# Reshaping a minibinder for a Dyella oxidoreductase

The target is a molybdopterin-dependent oxidoreductase from Dyella, or possibly one domain of that protein.

Target sequence: MSASMLADMPHVDVTAAAHDESPSTWRGVSLVDVLLRAGVALDKPLRGRDLALFVRVTASDRYQVVFALSDLDPTLGHSQVLLVDQRNGKPLDKDGPYRLLVPGDKRPARWVRNVAFIDVVDGAAPASP

Starting binder, a 78-residue miniprotein: MPLEEGVLYIRFIYPGPDGRPPLQLLLGIDAETGEATYYIYDADRPPGEYEEISREEYERLLREFQERVREAARRARR

A model of the two together, with the target as the first chain:
Amino acid sequence: MSASMLADMPHVDVTAAAHDESPSTWRGVSLVDVLLRAGVALDKPLRGRDLALFVRVTASDRYQVVFALSDLDPTLGHSQVLLVDQRNGKPLDKDGPYRLLVPGDKRPARWVRNVAFIDVVDGAAPASP
Amino acid sequence: MPLEEGVLYIRFIYPGPDGRPPLQLLLGIDAETGEATYYIYDADRPPGEYEEISREEYERLLREFQERVREAARRARR
């Protein structure tokens, strides 16, 4: 039995525009919820070494951006990052099937198109004896 | 094993034991069907390829990796 990983998650609509473009309505899921469903323990406040984890998002053309996991934690940075698959009620075409939106950013540099990888990486150095 | 086009991958990249190459747990989501497939990759195990695992095994391993990281952090604090 296959389960659709993203379909049962809460979907949100956000009206936003990149630069001087007319606003669009984007539909998708919160990146926090994607990470939760994938097994990241974001259902409780991050503590200790988990504060050194980071999320690296890679596009199919190898464009990459990074978020600290603590920037996404609702009790810390609480940054809104969405993984969207619809624009104005239609599936994404060239930018899809998935794109990131970061509506709170002043520039859309982290609105990664054609998302291929979402990596959760331990950023901490090994402890010294 | 080459990763497939049209699949969104969520990867957990954790350090290997004793500073060995990273271990990876992967969740691949097919963009057309939404179906999830789960993998492990350990560069030190022949043939150095992704091995498909069950959802249950993925969840168990991920919990173990996360706990290992947390235990190491506790030992490093005074």
């Amino acid at each position: 039995m296959s389960a659709s990983m993203l379909a049962d998650m809460p979907h949100v609509d956000v009206t936003a525009a990149a630069h001087d473009e007319s606003p669009s309505t984007w539909r998708g899921v919160s990146l926090v919820d994607v990470l939760l469903r994938a097994g990241v323990a974001l259902d409780k406040p991050l503590r200790g070494r988990d504060l050194a984890l980071f999320v690296r998002v890679t596009a199919s053309d190898r464009y990459q951006v990074v978020f600290a996991l603590s920037d996404l934690d609702p009790t810390l940075g609480h940054s809104q990052v969405l993984l969207v698959d619809q624009r104005n009620g239609k599936p994404l075409d060239k930018d899809g099937p998935y794109r990131l939106l970061v509506p709170g950013d002043k520039r859309p540099a982290r609105w990664v198109r054609n998302v291929a990888f979402i990596d959760v990486v331990d950023g901490a150095a090994p402890a010294s004896p | 094993m080459p990763l497939e086009e049209g699949v969104l991958y969520i990867r957990f990249i954790y350090p290997g034991p004793d500073g060995r190459p990273p271990l990876q747990l992967l969740l691949g989501i097919d963009a057309e069907t939404g179906e999830a497939t789960y993998y492990i990759y350990d560069a030190d195990r022949p043939p150095g390829e992704y091995e498909e695992i069950s959802r249950e095994e993925y969840e168990r391993l991920l919990r173990e990796f996360q706990e290992r990281v947390r235990e190491a952090a506790r030992r490093a604090r005074r």

The site centres on the target's strand from A116 to D122, which pairs with the binder's first strand through backbone hydrogen bonds. Nearby, the target's M5 and L6 meet the binder's second strand, while its A38, G39, R49 and D50 face the binder's helix.

Nothing here has been made or tested: all structures and binding outcomes are computed. Each mutant is built on the current lead, the best design so far, and compared with it.

## 1. Positions 8, 10 and 11

The first mutant changes L to V at position 8, I to D at 10 and R to Y at 11. It should bind far less tightly than the starting design.

No reliable pose emerges, so only the old contacts can guide us. L8 nestles against the target's Y98, V115, A116 and I118, I10 touches its A38, and R11 forms a salt bridge with its D119. Shrinking the first, charging the second and neutralizing the third could each be costly.

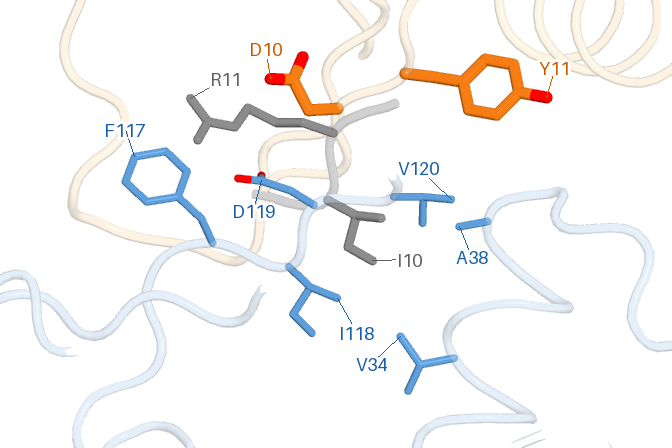
R11Y and I10D overlaid on the starting pose near the target's A38 and D119, with old side chains gray, new ones orange and target residues blue. Only one of the repeated predictions is pictured each time, with dashes for its possible hydrogen bonds; the text follows the consensus of the predictions, so the two can differ.

## 2. Positions 3 and 10

With L to W at position 3 and I to L at 10, predicted binding drops.

W3 rests on the target's F117, as leucine does. L10 touches the target's V34 in place of A38. Isoleucine's branching suits a strand and may fit better here, though either replacement could be responsible.

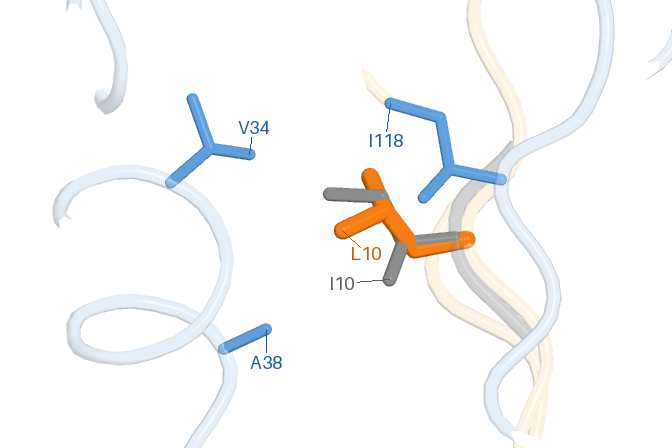
I10L beside the target's V34, A38 and I118.

## 3. Positions 8, 10 and 27

Next come L to F at position 8, I to A at 10 and L to I at 27. The binding outlook is likely very negative.

The model cannot place this mutant with confidence. All the replacements are nonpolar, which suggests that shape matters: F8 may crowd the target's Y98, A10 has little reach, and I27 may sit differently against the target's M5 and A38.

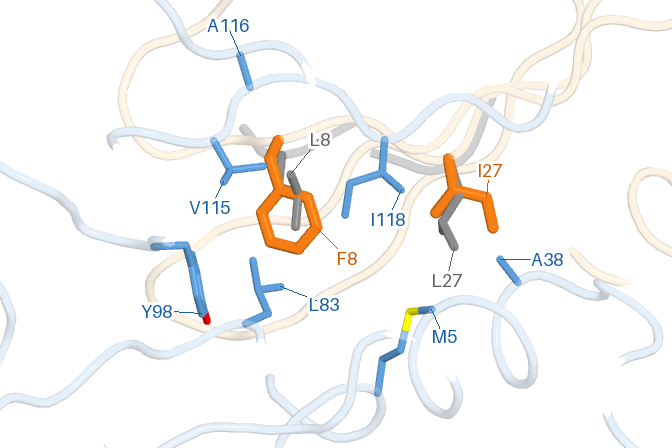
L8F and L27I with the target's M5, A38, Y98 and I118.

## 4. Positions 58 and 76

Changing Y to V at position 58 and A to G at 76 gives a mutant expected to associate far less readily.

It has no dependable pose. Valine cannot make the hydrogen bond from Y58 to the backbone of the target's A38. A76 only grazes the target's A127, but glycine could loosen the binder's helix.

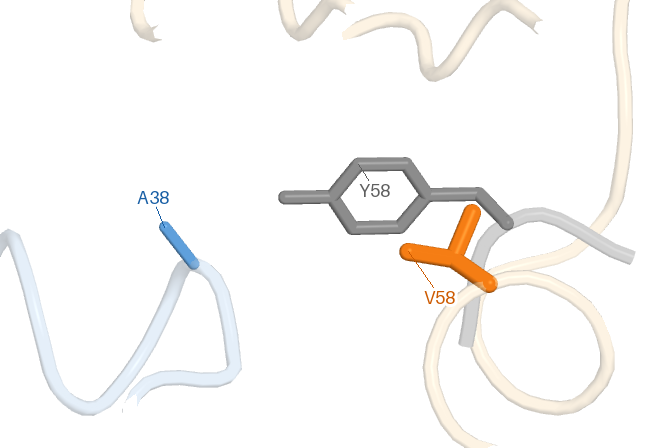
Y58V next to the target's A38.

## 5. Positions 27 and 38

Swap L to Y at position 27 and Y to F at 38, and the modelled binding stays about the same.

Y27 keeps contact with the target's A38 and trades its M5 for R37. The binder's own residue 38 loses a faint touch on M5. Both positions seem to have some latitude, but the starting design remains the current lead.

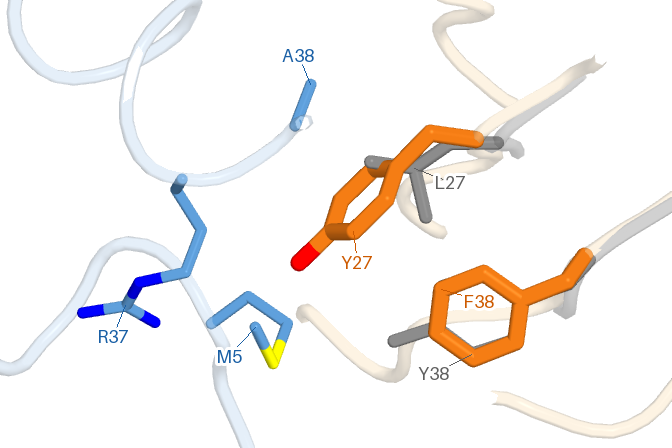
L27Y and Y38F near the target's M5, R37 and A38.

## 6. Positions 10, 12 and 70

This mutant has I to A at position 10, F to L at 12 and R to V at 70. It should bind less tightly than the current lead.

A10 hardly reaches the target. F12 lies against the target's A38, V40 and V120, of which L12 keeps only V120, and V70 gives up a salt bridge with the target's D50. Y58 now leans on the target's A38, apparently too little to compensate.

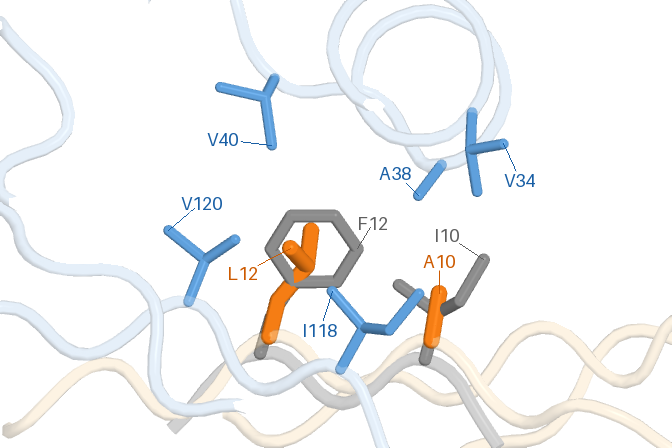
F12L and I10A among the target's A38, V40, I118 and V120.

## 7. Positions 3, 11 and 73

Given L to I at position 3, R to M at 11 and A to D at 73, computed binding falls.

I3 still meets the target's F117, and D73 touches its G48 and R49. M11 preserves the strand pairing and lies along the target's F117 and D119, but cannot form the salt bridge, a plausible source of the loss.

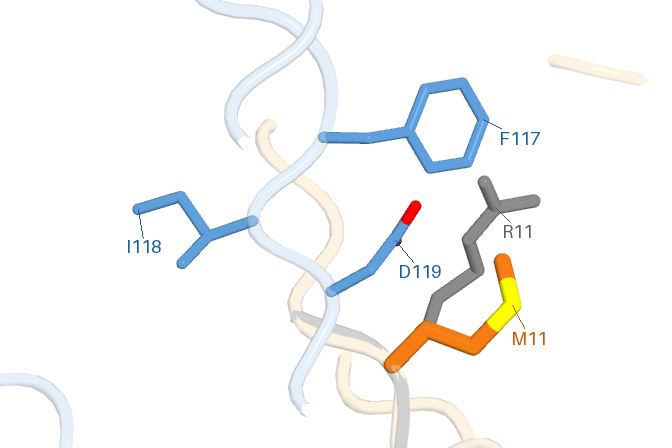
R11M against the target's F117, I118 and D119.

## 8. Positions 11 and 62

For R to A at position 11 and L to Y at 62, the binding forecast is strongly negative.

A11 retains only its backbone bonds to the target's I118 and V120. Y62 adds a hydrogen bond to the backbone of the target's G39, and I10 picks up its I118. Set beside the methionine mutant, this hints that arginine's long stem matters as well as its charge, though the accompanying replacements differ.

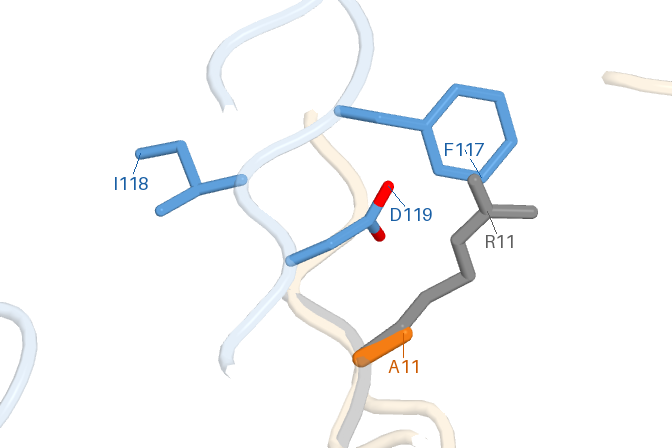
R11A facing the target's F117, I118 and D119.

## 9. Positions 8 and 13

The mutant with L to Y at position 8 and I to T at 13 is predicted to associate much less readily.

Its pose is uncertain. Tyrosine may be too large for the hollow L8 occupies, and threonine offers less nonpolar surface to the target's V121. Smaller and larger residues at position 8 have now both accompanied an unreliable pose, though never alone.

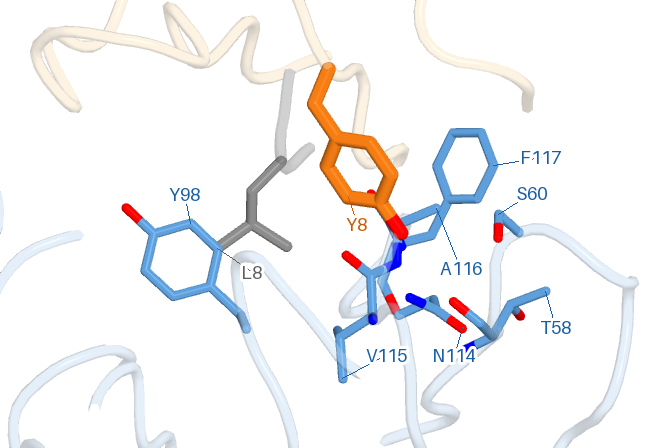
L8Y overlaid on the starting pose near the target's Y98, V115 and A116.

## 10. Positions 2 and 12

Put in P to E at position 2 and F to Q at 12, and the result is a stronger predicted binder.

Position 2 has no lasting target contact either way. Q12 exchanges phenylalanine's nonpolar contacts for a hydrogen bond to the backbone of the target's A38. Carbonyls near a helix end often lack partners, so an amide may suit this spot. Neither replacement is tested alone, and both enter the new current lead.

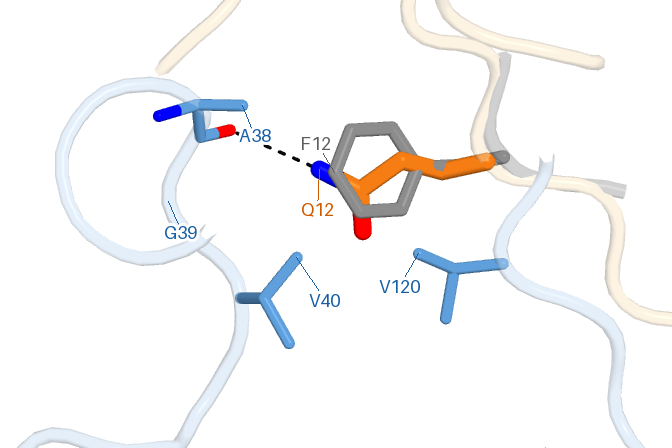
F12Q beside the target's A38, G39, V40 and V120.

## 11. Positions 46 and 69

The mutant carrying P to D at position 46 and V to A at 69 should bind more tightly than the current lead.

A69 still touches the target's R49 and adds a hydrogen bond to it through the binder's backbone. Alanine favors helices and may let R49 approach more closely. D46 makes no persistent target contact but could act through its loop. Both are carried forward.

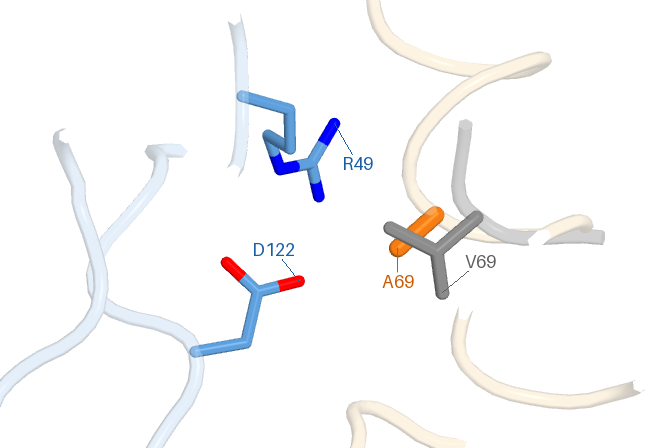
V69A with the target's R49 and D122.

## 12. Positions 16, 51 and 70

With G to Q at position 16, E to N at 51 and R to E at 70, predicted binding rises.

The contacts explain this poorly. Q16 and N51 have no steady target partner. E70 lies against the target's positive R49, but replaces the salt bridge to its D50 with a like-charge encounter. Q12 gains the target's V120, while I13 loses its V121 and a backbone bond to its D122, and A69 loses the bond to R49. This mutant becomes the current lead.

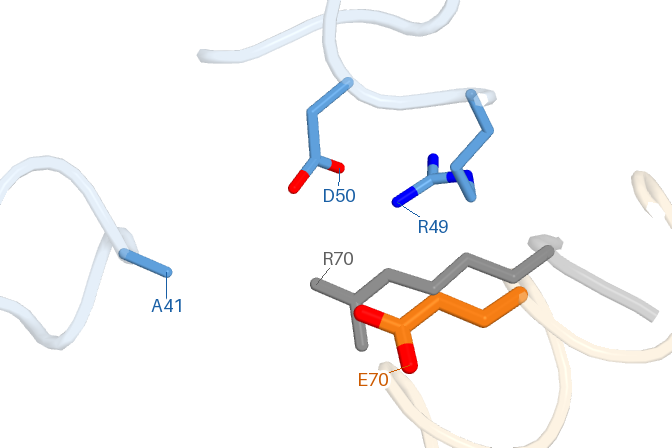
R70E near the target's A41, R49 and D50.

## 13. Positions 13 and 58

Here the replacements are I to Y at position 13 and Y to E at 58. The binding outlook is likely much poorer.

Y13 reaches the target's V121 but loses the backbone bond to its V120. E58 only brushes the target's A38, with no hydrogen bond. P15 also leaves the target's D122, and A69 and E70 leave its R49, suggesting that both strand and helix have slipped.

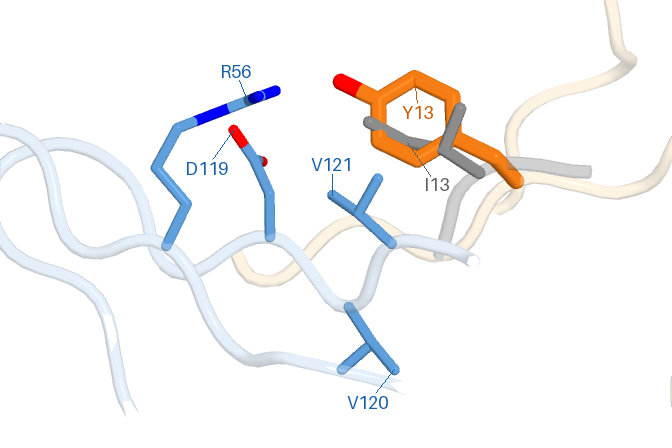
I13Y among the target's R56, D119, V120 and V121.

## 14. Positions 26 and 31

Changing L to M at position 26 and A to S at 31 yields a mutant expected to associate about as readily as the current lead.

Position 26 has no regular target contact. S31 keeps the target's P97 and adds Y98, and Q12 reaches its V40, without evident benefit. Neither replacement is kept.

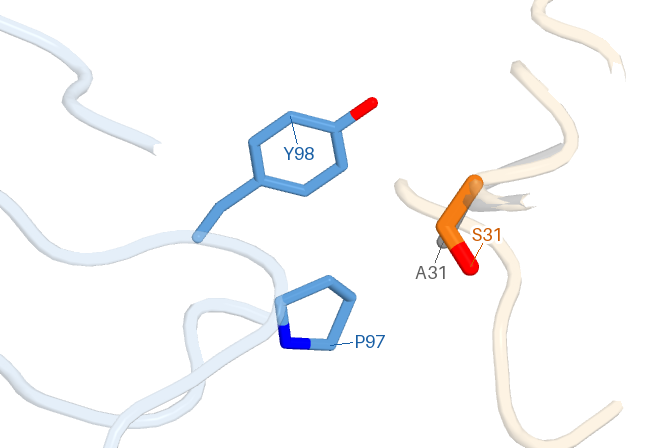
A31S beside the target's P97 and Y98.

## 15. Positions 3, 31 and 64

Introduce L to P at position 3, A to S at 31 and E to L at 64, and predicted binding is much like the current lead's.

P3 stays on the target's F117, joined by the binder's M1. S31 again touches the target's P97 and Y98, and position 64 stays clear of the interface. These peripheral spots appear tolerant, and the current lead stands.

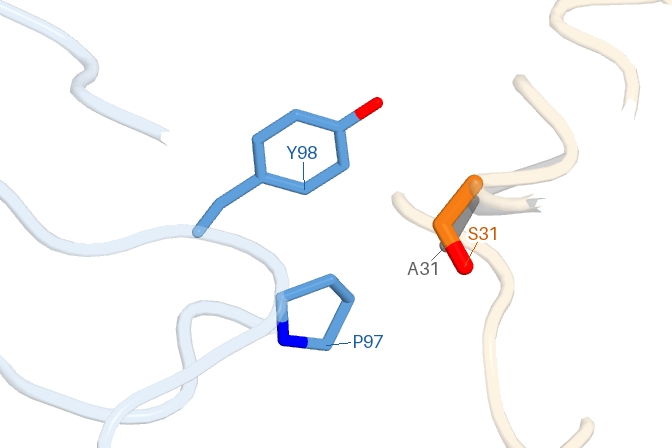
A31S with the target's P97 and Y98.

## 16. Positions 9 and 12

With Y to H at position 9 and Q to S at 12, the mutant should bind far less tightly.

H9 keeps the strand pairing and the contact with the target's F117, and adds a hydrogen bond to the backbone of its A116. S12, probably too short, loses the bond to the target's A38. Elsewhere, L8 loses the target's A116 and the helix parts from its R49.

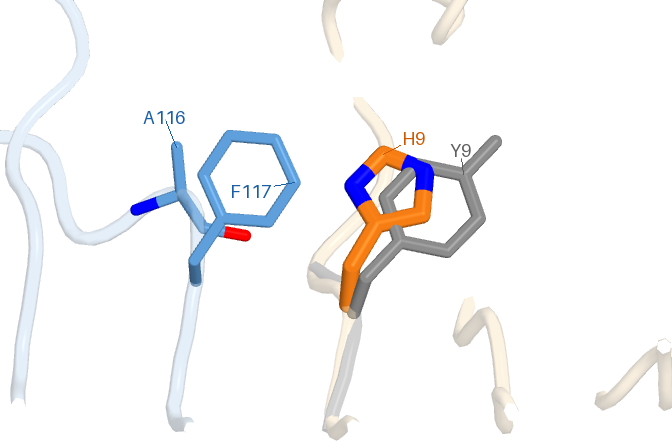
H replacing Y at binder position 9, beside the target's A116 and F117.

## 17. Positions 11 and 13

Given R to M at position 11 and I to R at 13, computed binding drops sharply.

The salt bridge to the target's D119 moves from position 11 to 13. R13, however, sits near the target's positive R56 and loses the backbone bond to its V120, while P15 leaves its D122. Supplying the charge from another position does not seem to be enough.

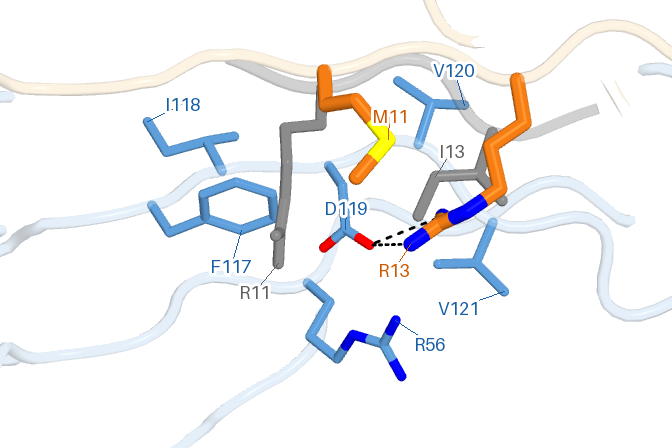
R11M and I13R around the target's R56, D119 and V120.

## 18. Positions 12, 29 and 62

For Q to D at position 12, I to L at 29 and L to F at 62, the binding outlook is likely negative.

L29 keeps the target's M5 and L6, and F62 extends from its G39 to V40. D12 loses the hydrogen bond to the target's A38. A charged aspartate cannot donate one to a backbone carbonyl, making it the likeliest cause.

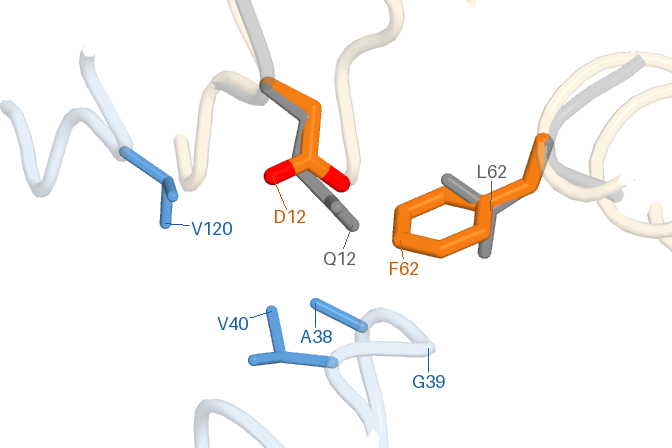
Q12D and L62F near the target's A38, G39, V40 and V120.

## 19. Positions 13 and 66

The mutant with I to Q at position 13 and Q to Y at 66 is expected to associate less readily.

Y66 gains contact with the target's A41 and a hydrogen bond to its D50, though E70 leaves R49. Q13 loses the target's D119 and the backbone bond to its V120. As with tyrosine and arginine here, the end of the strand pairing seems to fray.

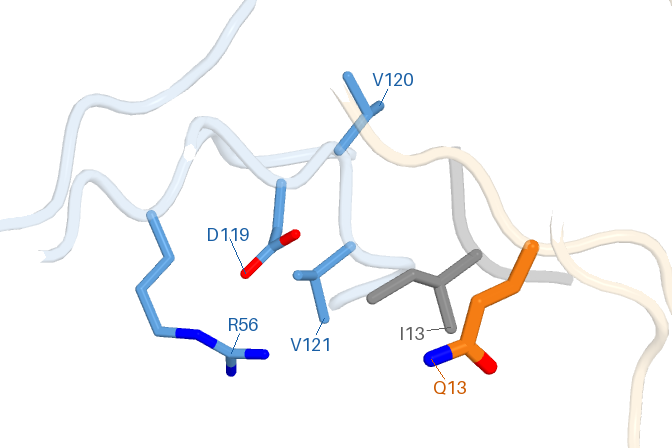
I13Q with the target's R56, D119, V120 and V121.

## What this target wants

The best design is mutant 12, which is predicted to bind far better than the start. It carries P to E at position 2, F to Q at 12, G to Q at 16, P to D at 46, E to N at 51, V to A at 69 and R to E at 70.

Final sequence: MELEEGVLYIRQIYPQPDGRPPLQLLLGIDAETGEATYYIYDADRDPGEYNEISREEYERLLREFQERAEEAARRARR

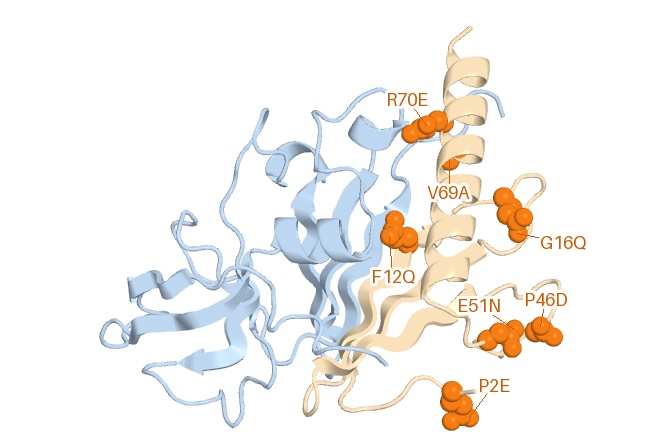
The final complex, with the target pale blue, the binder pale orange and side chains that differ from the start as orange spheres.

Because the replacements come in groups, preferences at single positions are inferences. Above all, the predictions favor an intact first strand, with the binder's Y9, R11 and I13 paired to the target's A116, I118 and V120. They favor leucine at position 8 against the target's Y98, and isoleucine at 10 and 13. Position 11 does best with a long, positive side chain that crosses the target's F117 to reach D119, and position 12 with a glutamine that bonds to the backbone of its A38.

On the binder's helix, the predictions favor Y58 bonded to that same target residue, and A69 and E70 beside the target's R49. The salt bridge to the target's D50 appears dispensable, and binder positions 3, 27 and 31 allow some variation.

The changes to avoid, on these predictions, are resizing L8, shrinking or charging I10, neutralizing R11, shortening Q12, and replacing I13 or Y58. New contacts elsewhere do not appear to make up for disturbing this core.